# Substitutions in a minibinder against a RinA family regulator

The target is a RinA family phage transcriptional regulator from Facklamia hominis.

Target sequence: MTVKLRSGTYKYIESILRSYHDYEQYIYLREQELLNPHKDCDTNVGGGRGNAISDPTRIKASRLVEDRKVQVLKAEKQAVEKALASVDDVSKEIIVLWYLKKPRLVTWDGVANKVHLSRSQCIRRRDNFISLIADELGLK

Starting binder sequence: SLALQREAREIVRRFAAGEISEAELRREIRRVFSRYPPEDRDEVYLWFIIYSLGFSEEARAVVKRLAYEVLRELNQ

The predicted pose of the binder on its target:
């Protein structure tokens, strides 16, 4: 039984799916931002000769591990991947056609034709898939 | 597109099961990509990624690397 999600939660998960193939780039770019902060470079004026007292490598590693935005991106990516691994081939095709393939050139009737189901069956499978992601992320 | 799905699934399954080597996997990936026009190759790549998700992190990494390398080679 599929519990209806809040509209905002549903739309949020749709946005994850529409950008899923970019998630590795999103994570990479955020990690680069943390490794090369424009504002956080603080070598002491004139006193930076004691570089051992400032360990930029450990500070950068700590930022990467503790960064909340990277953690959220990884969790979102993992939730999509777990849901994709758990559903049948027909559901996989529906998600690819509606969200992952760019540009989307199909209507729901087009999806239904390709997977040999009714329009309502395809939409139900899409909704169930989104619910799997919501469950994985702990969202209502 | 169901024919592509079945083929990608079987190729990845055979690799993950140890039935084909990494070299054989690369050849199979290239064979599949070569049957599709350039505008469909991103979808071919996507199906290899999707069907690897049910296997170990190691198998997923190998499939992803080889599929990406073949895609890049064909797009040159």
């Amino acid at each position: 039984m599929t519990v209806k999600l809040r509209s905002g939660t549903y739309k949020y998960i749709e946005s994850i799916l529409r950008s899923y193939h970019d998630y590795e780039q999103y994570i990479y770019l955020r990690e680069q931002e943390l490794l090369n902060p424009h504002k956080d470079c603080d070598t002491n004026v004139g006193g930076g000769r004691g570089n051992a007292i400032s360990d930029p490598t450990r500070i950068k590693a700590s930022r990467l591990v503790e960064d909340r935005k990277v953690q959220v991106l990884k969790a979102e990516k993992q939730a999509v991947e777990k849901a994709l691994a758990s559903v049948d081939d027909v559901s996989k095709e529906i998600i690819v056609l509606w969200y992952l393939k760019k540009p989307r050139l199909v209507t729901w009737d087009g999806v239904a034709n390709k997977v040999h189901l009714s329009r309502s069956q395809c939409i139900r499978r899409r909704d169930n898939f989104i619910s799997l992601i919501a469950d994985e992320l702990g969202l209502k | 597109s169901l024919a592509l799905q079945r083929e990608a699934r079987e190729i990845v399954r055979r690799f993950a099961a140890g039935e084909i080597s990494e070299a054989e996997l690369r050849r199979e990936i290239r064979r599949v990509f070569s049957r599709y026009p350039p505008e469909d190759r991103d979808e071919v790549y996507l199906w290899f990624i999707i069907y690897s998700l049910g296997f170990s992190e190691e198998a997923r990494a190998v499939v992803k690397r080889l599929a990406y390398e073949v895609l890049r080679e064909l797009n040159q």

All structures and effects on binding described here are computed predictions, not measurements.

## Binder helices 1 and 3

Round 1 makes Q5N and L46M in the starting binder, the first template. Gln5, in helix 1, hydrogen-bonds to target Glu93, and Leu46, in helix 3, rests against target Val96 and Leu100. If both substitutions are made, predicted binding goes down sharply, and the variant cannot be placed reliably on the target. Asparagine may be too short for the hydrogen bond, or flexible methionine may fit the hydrophobic patch less well.

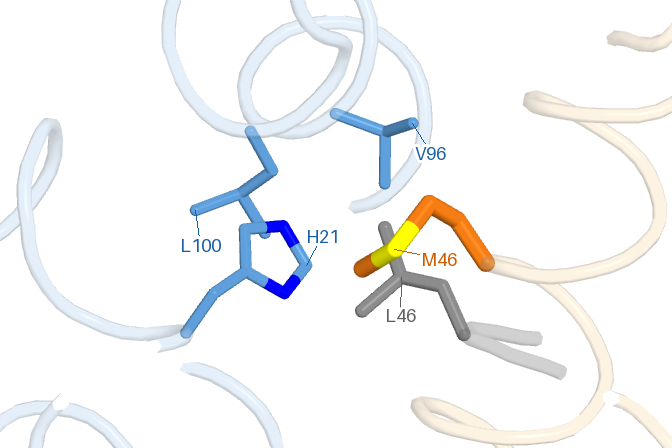
L46M beside target His21, Val96 and Leu100, with the old side chain in gray, the new one in orange and target residues in blue. The close-ups each come from a single predicted structure, whose polar contacts are dashed; only those that persist from model to model count as bonds in the text.

Round 2 combines E43P, I50V and Y51M, all in helix 3. Glu43 forms a salt bridge with Lys101 in a target loop, Ile50 lies against target Lys92, and Tyr51 touches target Lys92 and hydrogen-bonds to Asp89. In this variant, the modelled hold on the target is far weaker, and no dependable complex emerges. Any of the three could contribute: proline removes a charge and can distort a helix, valine offers less surface, and methionine lacks the hydroxyl.

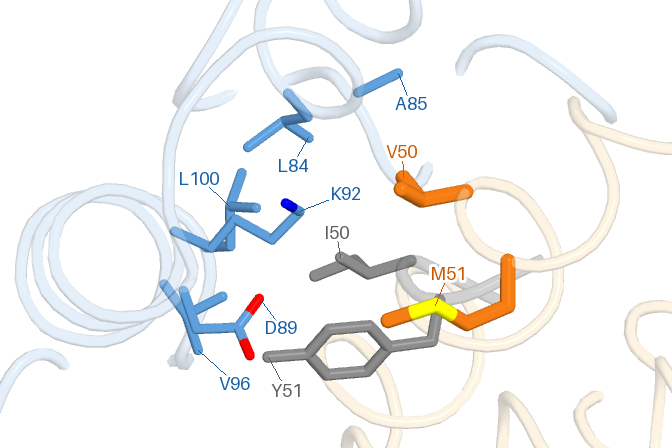
I50V and Y51M near target Asp89, Lys92, Val96 and Leu100.

Round 3 introduces Q5R, L46I and L53Q. Gln5 and Leu46 contact the target as before, while Leu53 in helix 3 leans on target Glu81 and Leu84. Together, the substitutions push predicted binding steeply downward and leave the binder's position uncertain. Arginine could in principle pair with Glu93, but reshaping one hydrophobic contact and making another polar may outweigh that.

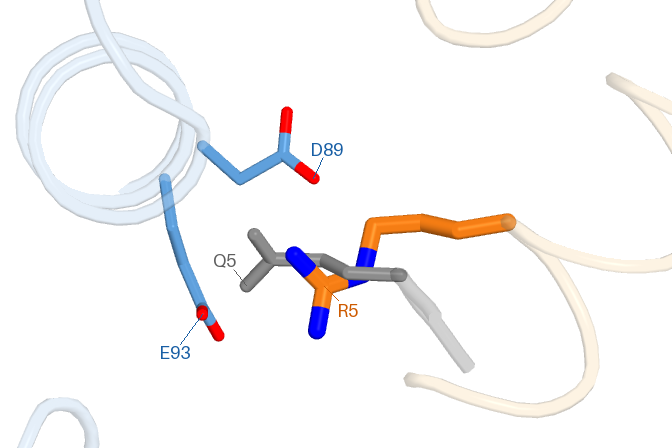
Q5R with target Asp89 and Glu93.

Round 4 pairs Y51W with L53Q, changing the binder's contacts with target Asp89 and Lys92 and with Glu81 and Leu84, respectively. With this pair, computed binding drops a long way, again without a trustworthy structure. Tryptophan is bulkier than tyrosine and places its hydrogen-bond donor differently, while glutamine is probably a poor neighbour for Leu84.

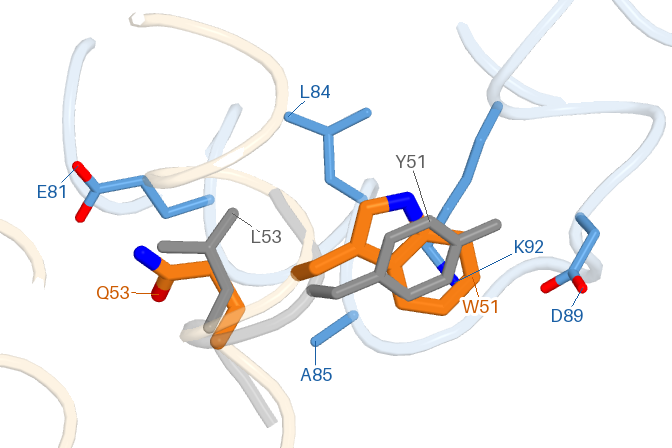
L53Q and Y51W beside target Glu81, Leu84, Asp89 and Lys92.

## Charge pairs at target Asp89 and Glu24

Round 5 tests R9K alone. Arg9, in binder helix 1, forms a salt bridge with target Asp89. In the R9K variant, the predicted hold is stronger, and this design becomes the template. Lys9 keeps the salt bridge. Elsewhere, binder Glu43 no longer sits close to the like-charged target Glu93, although binder Lys64 now approaches target Lys77. The shorter side chain may let the binder settle more comfortably, but these mixed changes give no clear explanation.

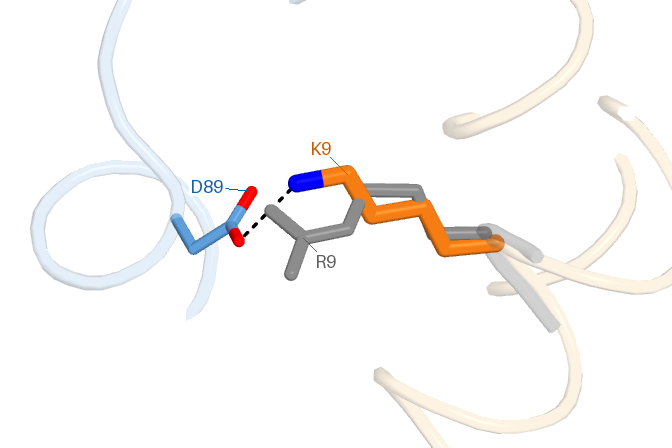
R9K opposite target Asp89.

Round 6 adds I49R and K64R. Ile49, in helix 3, has no persistent contact with the target. Lys64, in helix 4, lies against target Glu24 and forms a salt bridge with it, close to Lys77. The pair pushes modelled binding upward, and both substitutions enter the template. Arg49 grazes target Tyr20 and His21, Arg64 keeps the salt bridge without the close approach to Lys77, and binder Lys9 now also packs against Asp89. Reduced repulsion is a plausible reason, though neither substitution is tested alone.

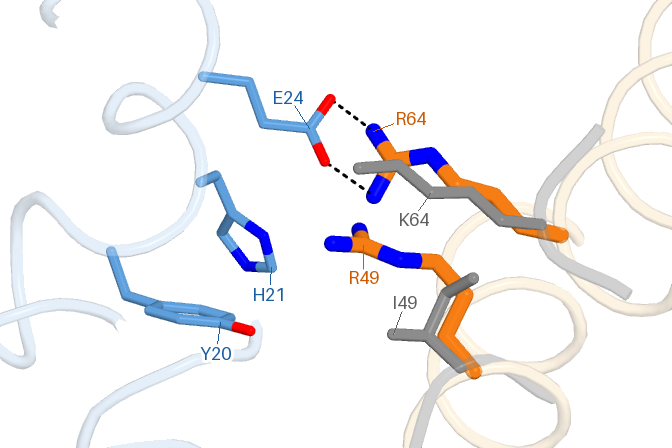
K64R and I49R near target Tyr20, His21 and Glu24.

## The contact with target Glu81 and Leu84, and neighbouring sites

Round 7 makes A8I, L53I and E58R. Ala8 in helix 1 and Glu58 in helix 4 make no lasting target contact, whereas Leu53 touches target Glu81 and Leu84. If all three are made, predicted binding goes down, and the template is retained. Ile53 meets the same partners, and the other two new residues stay clear of the target. Binder Arg64 gains a salt bridge to Glu81 but nears Lys77. In helix 1, Gln5 and Lys9 lose their packing against target Glu93 and Asp89, which may account for the decline.

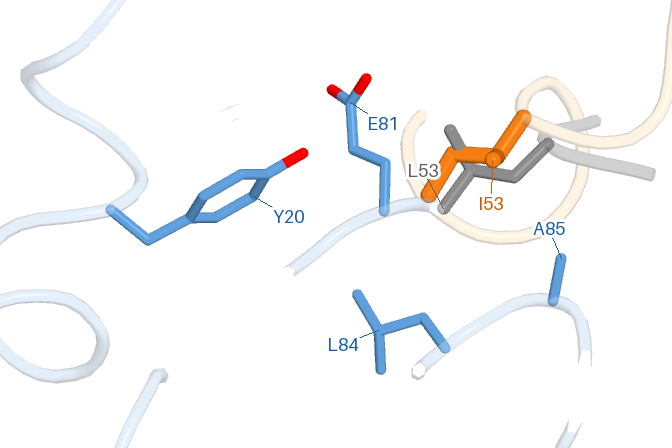
L53I among target Tyr20, Glu81, Leu84 and Ala85.

Round 8 isolates L53I at that same contact with target Glu81 and Leu84. In this variant, the computed hold is much weaker than the template's. Ile53 still reaches both residues, and binder Arg60 now pairs with Glu81 while lying near target Lys77. The same helix 1 packing is lost as in round 7. Isoleucine branches closer to the backbone than leucine, so in this sequence context it may shift how the whole binder sits.

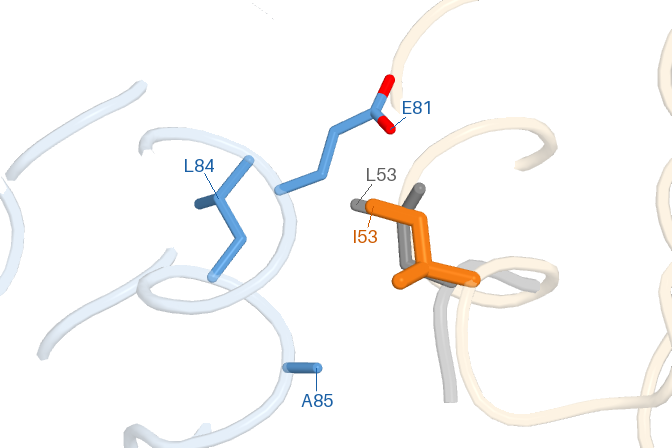
L53I against target Glu81, Leu84 and Ala85.

Round 9 combines L2M with Y51S. Leu2, in helix 1, does not consistently touch the target, while Tyr51 engages target Asp89 and Lys92. These substitutions drive predicted binding far downward, and no reliable binding mode is found. Position 51 is the likelier cause, since serine keeps a hydroxyl but lacks the ring that carries it out to Asp89 and covers the aliphatic stem of Lys92.

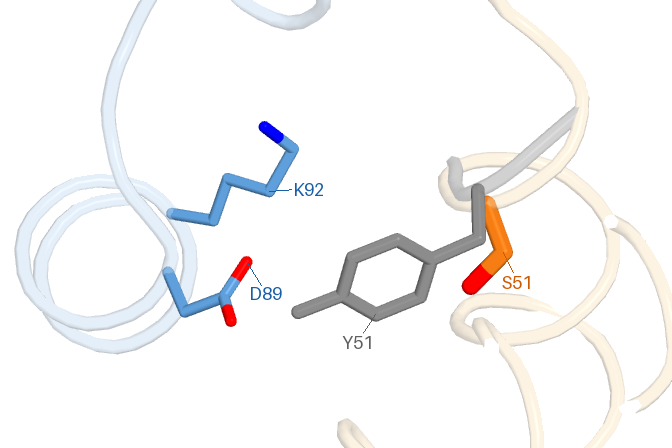
Y51S with target Asp89 and Lys92, the variant superimposed on the earlier design's pose.

Round 10 introduces R49Y, L53M and R64L. Arg49 brushes target Tyr20 and His21, Leu53 contacts Glu81 and Leu84, and Arg64 pairs with Glu24. With these changes, modelled binding falls heavily and the arrangement of the complex is unresolved. Leucine cannot form the salt bridge to Glu24, although altered packing at binder positions 49 and 53 may matter as well.

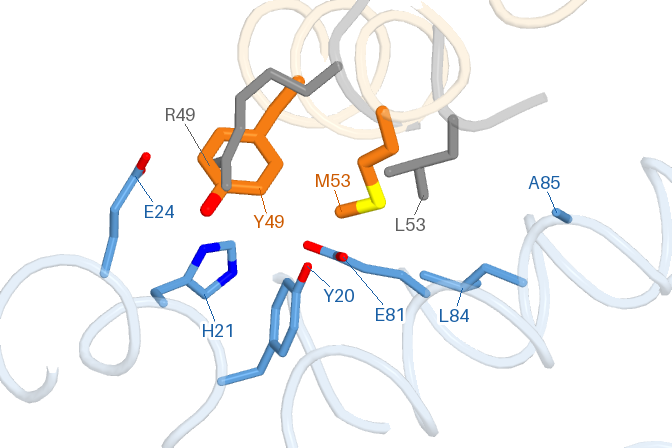
L53M and R49Y near target Tyr20, His21, Glu24, Glu81 and Leu84.

Round 11 makes Q5F, Y51T and L53D. Gln5 touches and hydrogen-bonds to target Glu93, Tyr51 meets Asp89 and Lys92, and Leu53 meets Glu81 and Leu84. In this variant, the expected hold is far weaker, with no credible placement on the target. Phenylalanine cannot donate the hydrogen bond, threonine has little reach, and aspartate would bring a negative charge beside Glu81, so the blame cannot be assigned.

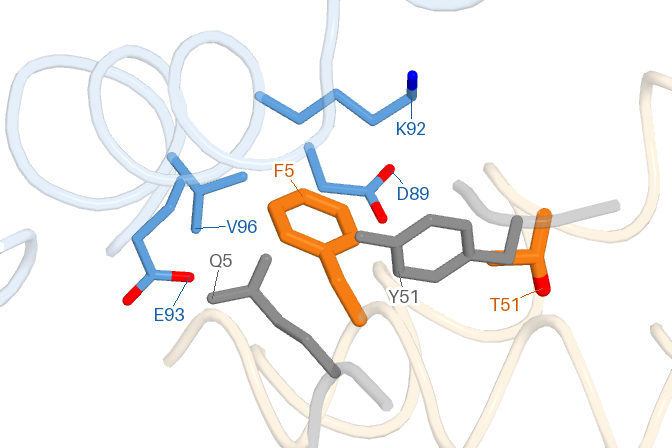
Q5F and Y51T beside target Asp89, Lys92, Glu93 and Val96.

Round 12 combines Y45M, R49K and L53I in helix 3. Tyr45 has no regular target contact, Arg49 skims target Tyr20 and His21, and Leu53 rests on Glu81 and Leu84. The combination pushes predicted binding upward and becomes the template.

Met45 stays off the target, Lys49 lightly touches target Glu24, and Ile53 keeps the partners of leucine. The clearest gains are at the binder's N terminus: the Ser1 backbone hydrogen-bonds to target Glu93, Leu2 packs against that residue, and Gln5 hydrogen-bonds to the backbone of Asp89. Gln5 gives up its packing on Glu93, and Tyr51 its packing on Asp89. Because L53I alone is strongly unfavorable in the predictions, Y45M, R49K or both appear to change how it is accommodated, perhaps by seating helix 1 more closely.

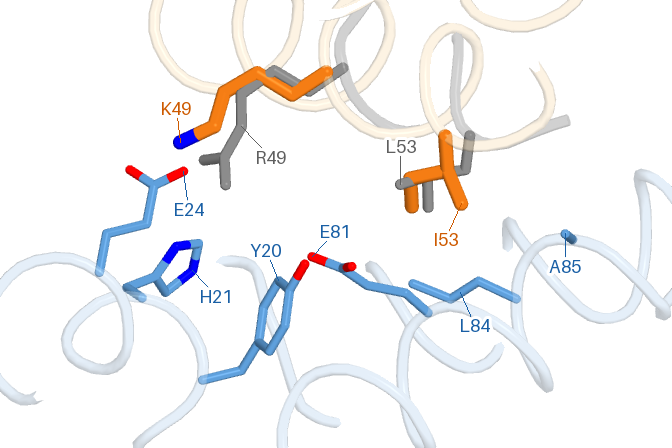
L53I and R49K near target Tyr20, His21, Glu24, Glu81 and Leu84.

Round 13 pairs R6K with I53V. Arg6, in helix 1, forms a salt bridge with target Asp89 in this template, and Ile53 touches Glu81 and Leu84. If both are made, computed binding goes down steeply. Lys6 makes no steady contact, Val53 reaches target Glu81 and Ala85 but not Leu84, and binder Ser1 and Leu2 let go of Glu93. Both new side chains are shorter, and either may fall short of its partner.

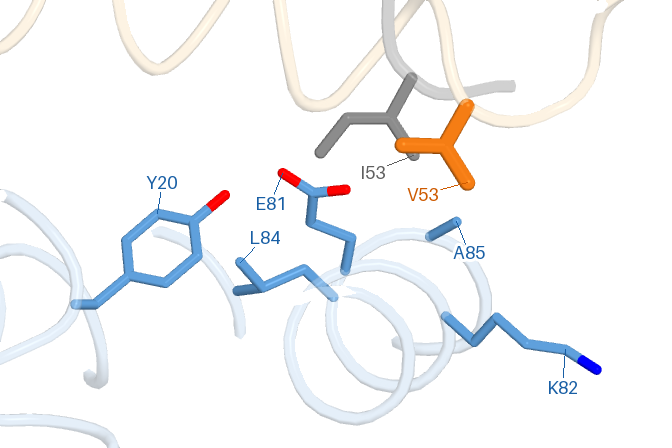
I53V with target Tyr20, Glu81, Lys82, Leu84 and Ala85.

## Contacts along target Asp89 to Lys101

Round 14 makes I50A and Y51F. Both original residues lie against target Lys92, and Tyr51 also hydrogen-bonds to Asp89. In the double variant, the predicted hold is much weaker, and the model settles on no reliable complex. Alanine removes most of a nonpolar side chain and phenylalanine removes only a hydroxyl, so lost packing, the lost hydrogen bond or both could be responsible.

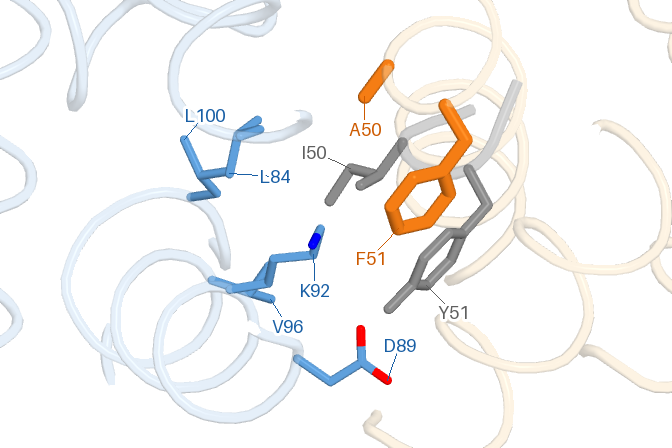
I50A and Y51F near target Leu84, Asp89, Lys92 and Val96.

Round 15 tests E43G alone. Glu43 packs against target Lys101 and forms a salt bridge with it, but in this template it also lies near the like-charged Glu93. The substitution pushes modelled binding sharply downward. Gly43 has no steady contact, and the N-terminal contacts gained in round 12 disappear, although binder Tyr51 packs on Asp89 again. The interaction with Lys101 seems to be worth more than any relief from repulsion, and glycine may also loosen helix 3.

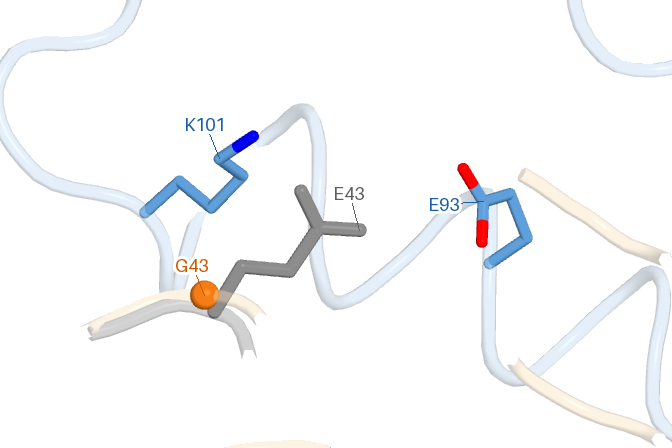
E43G with target Glu93 and Lys101.

Round 16 introduces S1R, W47Y and Y51E. The Ser1 backbone bonds to target Glu93, Trp47 in helix 3 spreads across Lys92, Glu93 and Val96, and Tyr51 contacts Asp89 and Lys92. With all three, predicted binding stays about the same, and the template is kept.

The binder, however, adopts a different pose. Arg1 grazes target Gln25 and Leu29, and Tyr47 rests on Tyr26. Glu51 hydrogen-bonds to target Tyr26 and forms salt bridges with Arg30 and Lys69. An acid at position 51 plausibly suits this basic patch better than the neighbourhood of Asp89, so the result does not show that the original site tolerates these substitutions.

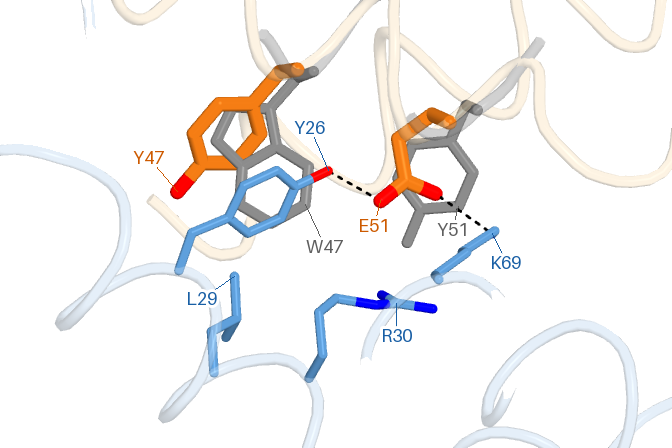
Y51E and W47Y with target Tyr26, Leu29, Arg30 and Lys69, the old binder superimposed on the new pose.

Round 17 tests L46V alone, where Leu46 spans target Val96 and Leu100. In the L46V variant, the computed hold is far weaker. Val46 reaches Val96 but not Leu100, while binder Ser1 loses its bond to Glu93 and Gln5 its contacts with Asp89. The site appears to need leucine's length and shape, consistent with the predicted losses for the methionine and isoleucine variants, although those carry other substitutions.

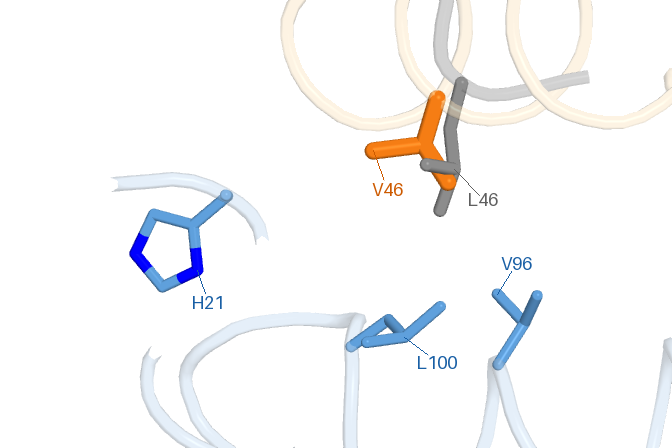
L46V beside target His21, Val96 and Leu100.

Round 18 combines Q5N and K9H in helix 1. Gln5 hydrogen-bonds to target Glu93 and to the backbone of Asp89, against which it also packs, and Lys9 forms a salt bridge with Asp89. The pair sends predicted binding a long way down. Neither new residue keeps a steady contact, binder Ser1 and Leu2 leave Glu93, and Trp47 loses target Lys92. Both side chains probably lack the reach, and histidine is mostly uncharged at neutral pH.

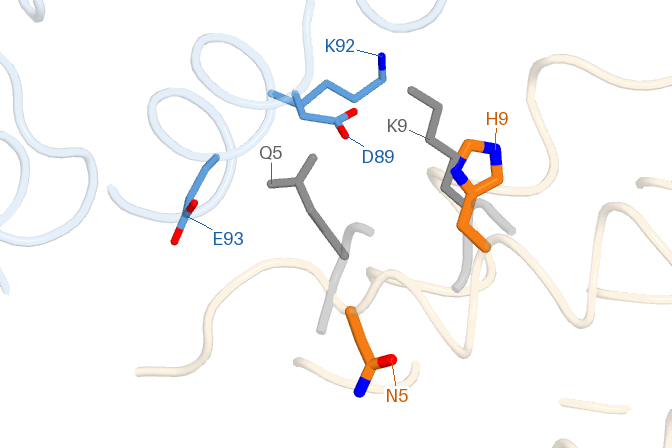
Q5N and K9H near target Asp89, Lys92 and Glu93.

## The resulting interface

The best design is the template from round 12, which differs from the start by R9K, Y45M, I49K, L53I and K64R. It is predicted to bind far better than the starting design, and its interface is modelled with confidence.

Final binder sequence: SLALQREAKEIVRRFAAGEISEAELRREIRRVFSRYPPEDRDEVMLWFKIYSIGFSEEARAVVRRLAYEVLRELNQ

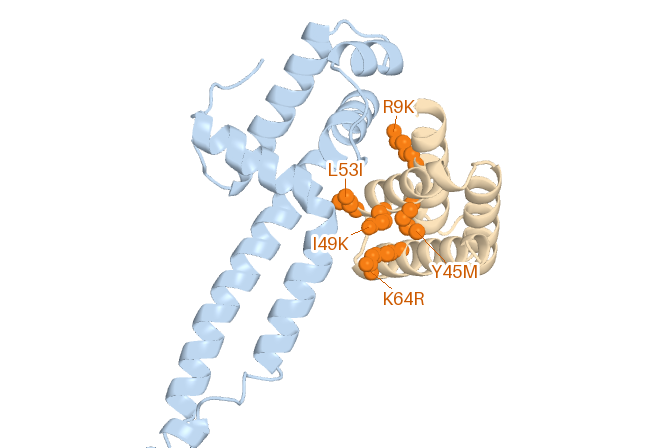
The whole final complex, with the target in pale blue, the binder in pale orange and side chains that differ from the start as orange spheres.

The predictions favor a helix 3 that lays large side chains along the target: Leu46 across Val96 and Leu100, Trp47 over Lys92, Glu93 and Val96, and Ile50 and Tyr51 against Lys92, with the tyrosine hydroxyl reaching Asp89. Binder position 53 appears to need a nonpolar residue that reaches target Leu84. Leucine serves there, and isoleucine is favored only in the company of Met45 and Lys49.

Around this core, the predictions favor long polar side chains matched to the target's charges. Binder Arg6 and Lys9 pair with Asp89, while Gln5 links the backbone of Asp89 to Glu93, where Ser1 and Leu2 also settle. Binder Glu43 pairs with target Lys101, Arg60 with Glu81, and Arg64 with Glu24.

They disfavor shortening Leu46 or removing the Glu43 side chain, each shown by a single substitution. Combined substitutions also argue, less directly, against replacing Gln5 or Tyr51, trimming Ile50, or putting a small or polar residue at position 53. Even conservative exchanges are best judged in the context of the whole binder, since changes in helix 3 repeatedly alter the predicted contacts of helix 1.